User: The target is an Ig-like domain-containing protein.

Target sequence: FIFGTETLGRVPPSLTVLAPSSEELQQGKATVMCVANKGFPSDWRLSWKVDGRSSSGEESRSPGALQNDGHYSWSSTLRLPADQWEKVGSVTCEATQGSHTPLSETLMTDQCSQS

Starting minibinder: SSMEEKIKELLIILERLIAELRKESPTVAKVYEELVDRVLKEGLTDEQMIRELKWLIESAEQEIENPKERRANQ

All structures and outcomes here are computer predictions, not measurements. In the first round, what does the binder edit E63→W do?

Model: E63→W is expected to hurt. On helix 3, E63 hydrogen-bonds to the target's S42 and Y72 and rests against P41 and Y72. The variant has no reliable placement on the target, probably because a bulky indole cannot replace the carboxylate's bonds.

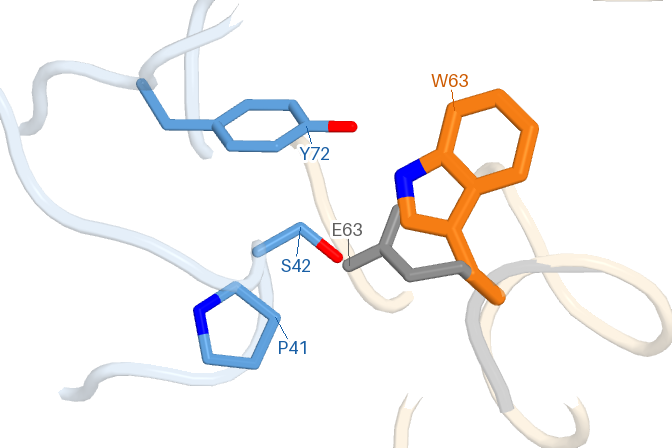
E63→W overlaid on the earlier pose, with the old side chain gray, the new one orange and target P41, S42 and Y72 blue. In every panel, a dashed line is a polar contact in that particular model; the discussion ignores those that don't recur across predictions.

User: What about T27→W, on helix 2?

Model: This edit is also expected to hurt. T27 only grazes the target's Q67, N68, D69 and G70, and with tryptophan the binding geometry becomes uncertain. There may be too little room for a large ring beside that loop.

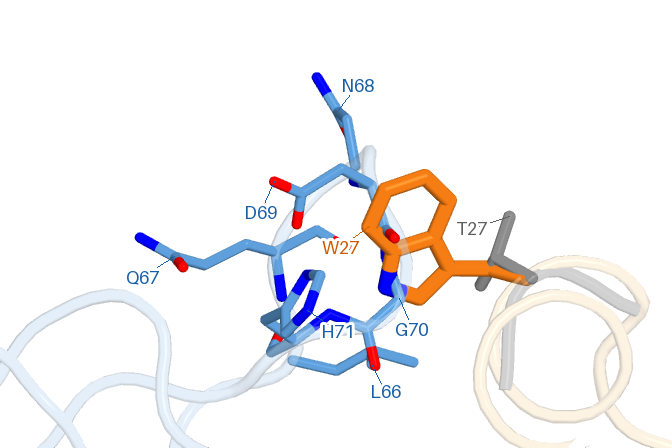
T27→W superimposed on the earlier pose, beside target L66 through H71.

User: And W55→Y, on helix 3?

Model: W55→Y is expected to help a great deal, and it gives the best design so far. W55 leans on the target's H100. Y55 keeps that contact, adds packing against target T7 and G9, and hydrogen-bonds to Q97 and H100. A smaller ring tipped with a hydroxyl seems to suit these polar loops.

Elsewhere, binder R38 gains a hydrogen bond to the backbone of target L8, binder V39 settles against L8, and binder E52 bonds to target T7.

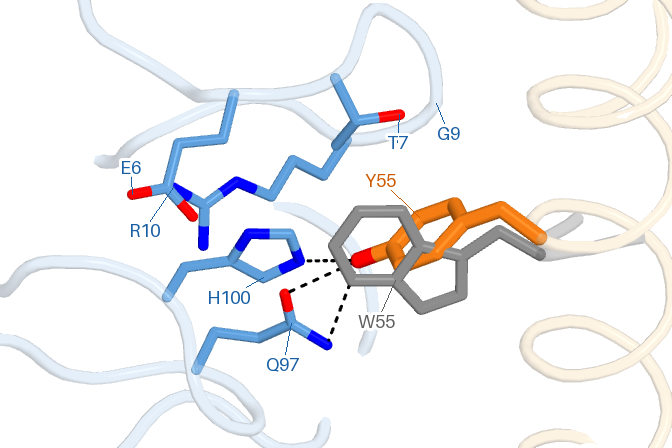
W55→Y among target T7, G9, Q97 and H100.

User: With Y55 in place, how does N66→K fare?

Model: It is expected to make little difference, so N66 stays. On helix 3, N66 has no lasting contact here, while lysine touches and hydrogen-bonds to the target's S42. That bond may only just repay the cost of holding a flexible side chain still.

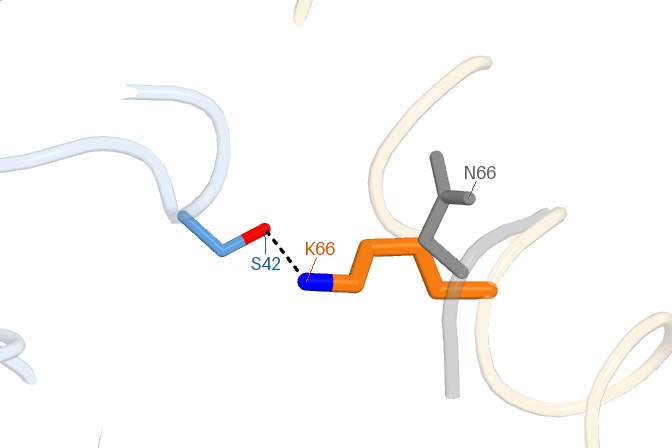
N66→K next to target S42.

User: What does Q62→D do on the same helix?

Model: The expectation is that it hurts. Q62 brushes the target's D43, and aspartate puts another negative charge close to it, so repulsion is a likely cause. Binder E63 also loses its packing against target Y72.

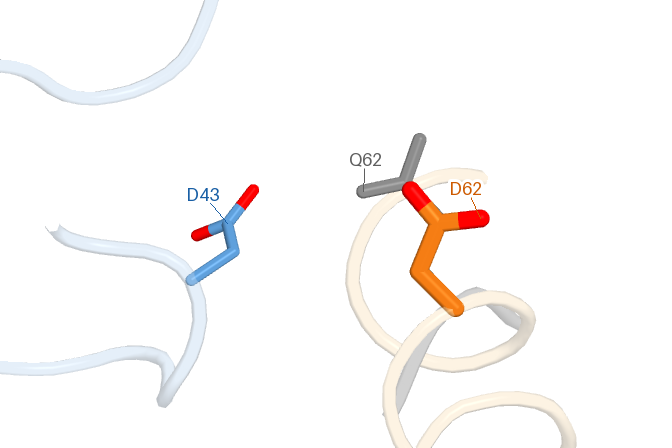
Q62→D beside target D43.

User: How about Q48→E, also on helix 3?

Model: Q48→E is expected to hurt. Neither side chain keeps a consistent contact with the target, so the contacts do not explain this result.

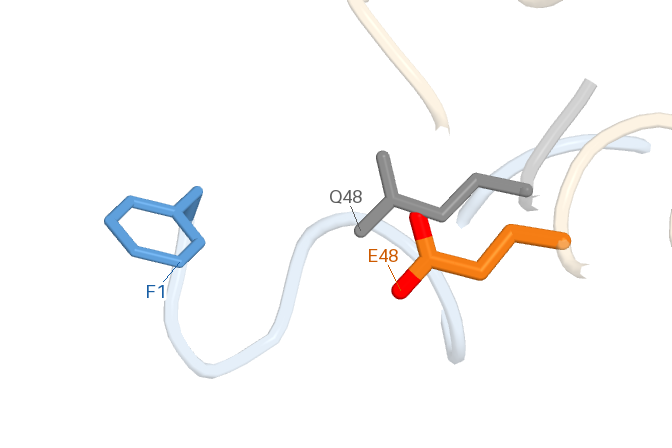
Q48→E shown with target F1.

User: What happens with L44→Y, in the loop between helices 2 and 3?

Model: This one is expected to hurt badly. Both side chains lie against the target's L8, but with tyrosine, binder R38 loses its bond to the L8 backbone and binder E52 stops packing against L8. The larger ring may disturb the residues gathered there.

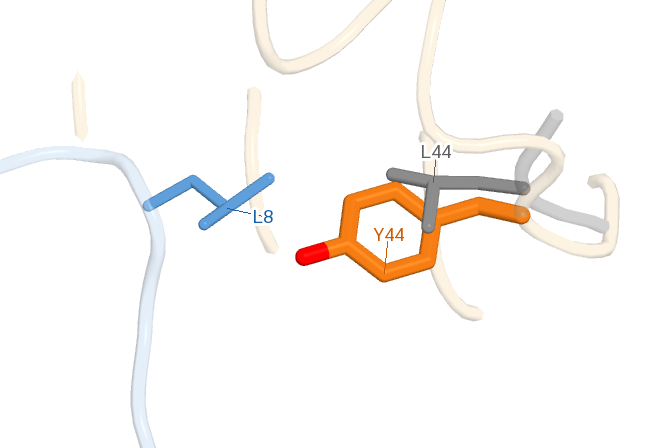
L44→Y beside target L8.

User: And R38→F, on helix 2?

Model: R38→F is expected to hurt severely. Arginine both lies along the target's L8 and hydrogen-bonds to its backbone. Phenylalanine offers a nonpolar surface but no hydrogen-bond donor, which may be why no convincing complex emerges.

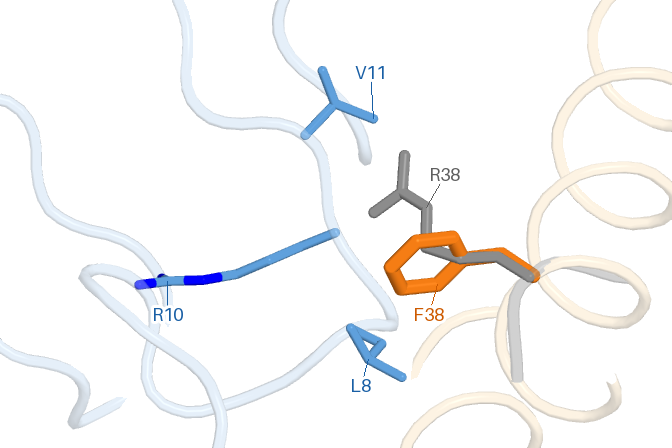
R38→F overlaid on the earlier pose, near target L8, R10 and V11.

User: What is the outcome for L56→R, on helix 3?

Model: Arginine here is expected to hurt a lot. L56 sits against the target's G9, and the variant cannot be placed with confidence. Glycine lets a partner approach the backbone closely, probably leaving little room for a long, charged side chain.

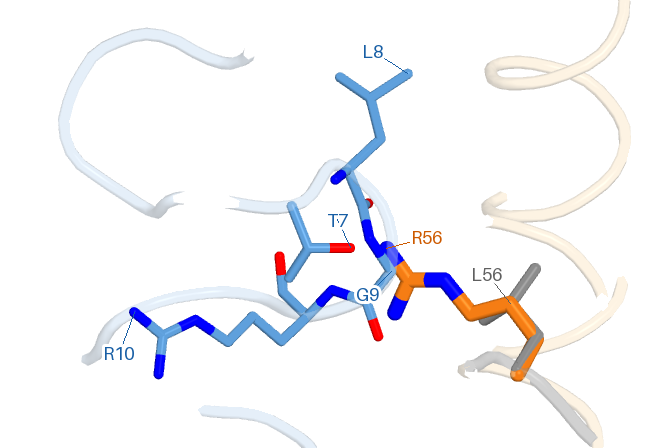
L56→R laid onto the earlier pose, alongside target T7 through R10.

User: How does T27→A compare?

Model: T27→A is expected to help, and A27 joins Y55 in the best design so far. Like threonine, alanine skims the target's N68, D69 and G70, though it no longer reaches Q67. No new contact explains the gain, but together with the tryptophan result it suggests that a small side chain fits best. Alanine also tends to stabilize helices.

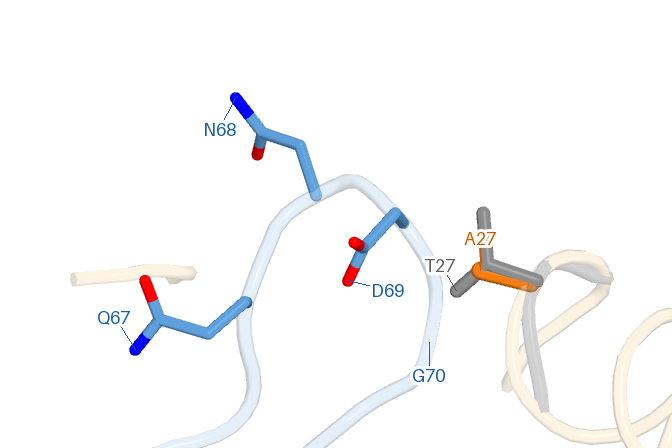
T27→A beside target Q67, N68, D69 and G70.

User: What does N66→K do with A27 present?

Model: In this round it is expected to hurt. N66 now lightly touches the target's S42, and lysine packs against S42 without the hydrogen bond it makes in the earlier round. That missing bond may account for the difference, but lysine improves neither design.

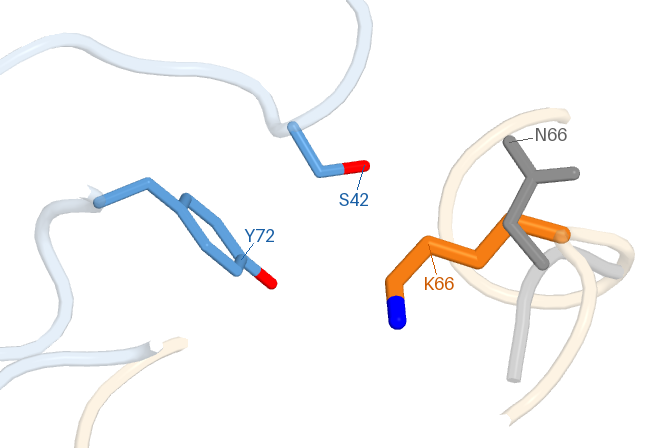
N66→K near target S42 and Y72.

User: And R70→K, farther along helix 3?

Model: No real change is expected, and R70 is kept. Neither residue engages the target steadily in this design, and the edit preserves the positive charge.

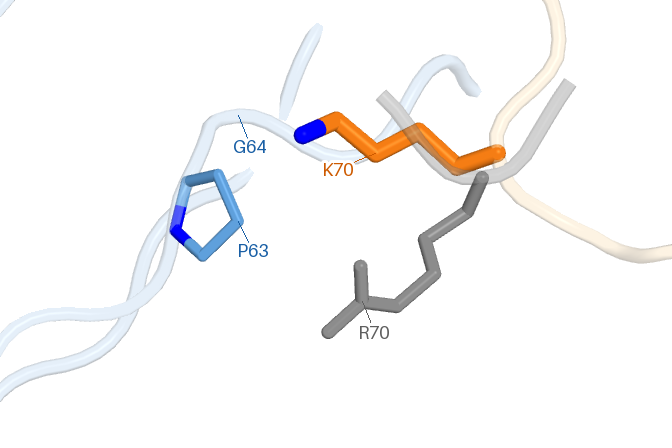
R70→K shown with target P63 and G64.

User: What about E52→Q, on helix 3?

Model: E52→Q is expected to hurt. E52 nestles against the target's T7 and L8, hydrogen-bonding to T7 and the L8 backbone. Glutamine retains only the L8 packing. Since the shapes are similar, this loop appears to prefer the carboxylate, a stronger hydrogen-bond acceptor than the amide.

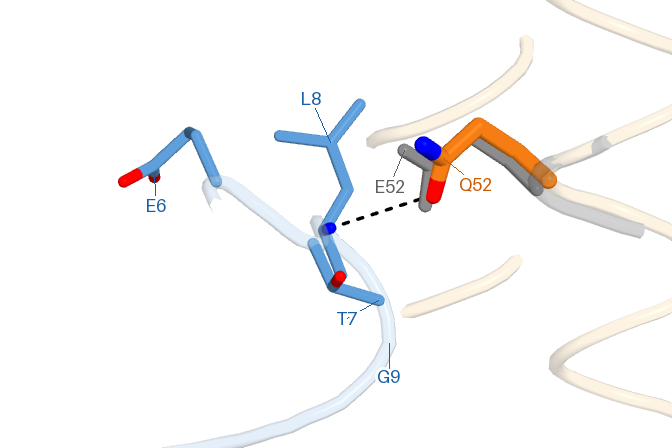
E52→Q alongside target E6 through G9.

User: How does V28→A, on helix 2, turn out?

Model: It is expected to hurt considerably. V28 spans the target's F40 and L66, both on strands, whereas alanine reaches only F40. Valine's branches seem necessary to cover this hydrophobic patch.

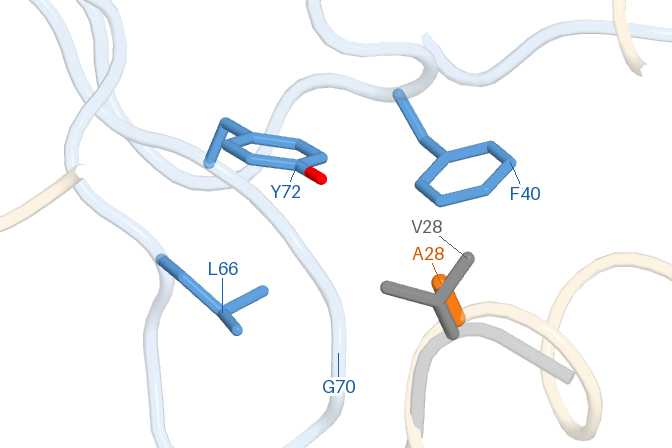
V28→A near target F40, L66, G70 and Y72.

User: Back in the binder's loop, what does L44→V do?

Model: L44→V is expected to hurt greatly. The shorter valine loses leucine's steady contact with the target's L8. Binder E52 gains a bond to the backbone of target G9, while binder E63 stops packing against target Y72. With tyrosine also doing poorly, this position seems to need leucine's particular length and shape.

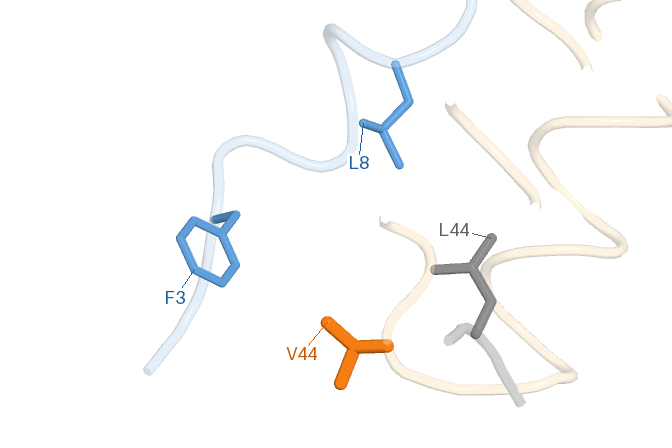
L44→V with target F3 and L8.

User: And E52→A?

Model: This edit is expected to hurt substantially. Alanine cannot make glutamate's hydrogen bonds to the target's T7 and L8, and the variant has no dependable binding mode. It fares worse than glutamine, perhaps because glutamine is at least long enough to rest on L8.

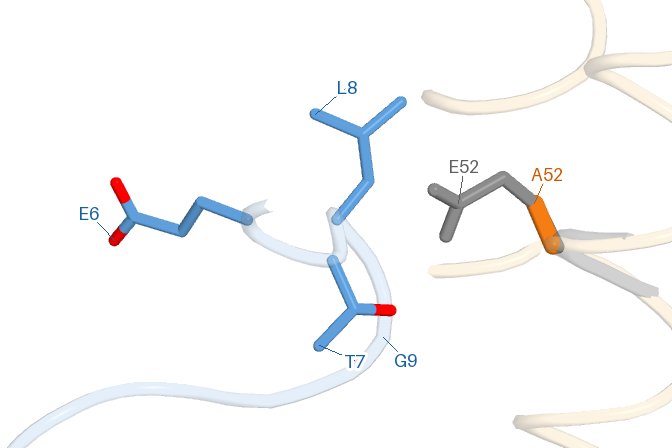
E52→A superimposed on the earlier pose, beside target E6 through G9.

User: What does P67→I do, on helix 3?

Model: P67→I is expected to help, so it is carried forward. Proline has no persistent target contact, isoleucine just reaches the target's Y72, and binder R70 gains a hydrogen bond to the backbone of target G64. Because proline disrupts helices, the benefit may come more from a better-formed helix than from isoleucine's light contact.

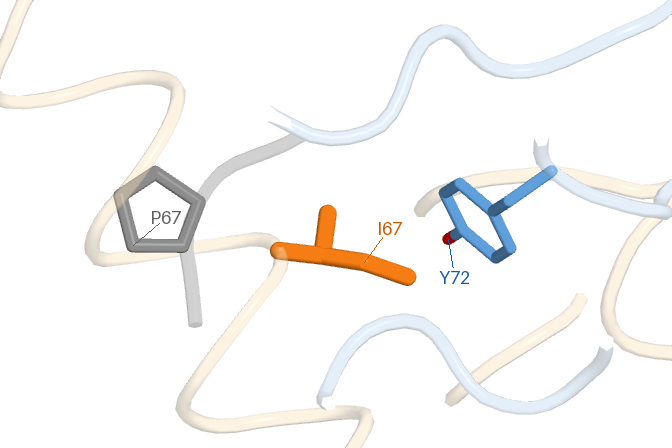
P67→I near target Y72.

User: Which design ranks highest overall?

Model: The variant carrying T27→A, W55→Y and P67→I. It is predicted to bind far better than the start, with a confidently modelled interface.

Its sequence: SSMEEKIKELLIILERLIAELRKESPAVAKVYEELVDRVLKEGLTDEQMIRELKYLIESAEQEIENIKERRANQ

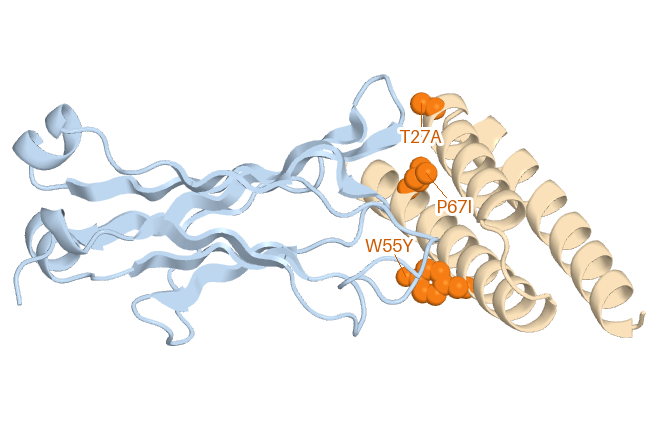
The final complex, with the target pale blue, the binder pale orange and side chains that differ from the start as orange spheres.

User: What does this target want from a binder?

Model: The predictions favor a close fit around the target's T7, L8 and G9. Binder R38, V39, E42, L44 and E52 surround L8, while binder L35 and L56 cover G9. Arginine at 38 and glutamate at 52 combine packing with hydrogen bonds, and tyrosine at 55 links this loop to the target's Q97 and H100.

They also favor hydrophobic cover for the target's F40 from binder V28, V31, Y32 and L35, with V28 extending to target L66. Glutamate at binder position 63 bonds to target S42 and Y72, and in the final design binder N66 and R70 add bonds to target S42 and G64. At the binder's edges, a small residue at 27 and isoleucine in place of proline at 67 are preferred.

In the binder, the predictions argue against tryptophan at 27 or 63, phenylalanine at 38, arginine at 56, a shorter side chain at 28, resizing L44 and removing the carboxylate at 52. Glutamate at 48 is also disfavored, as is a negative charge at 62, next to the target's D43.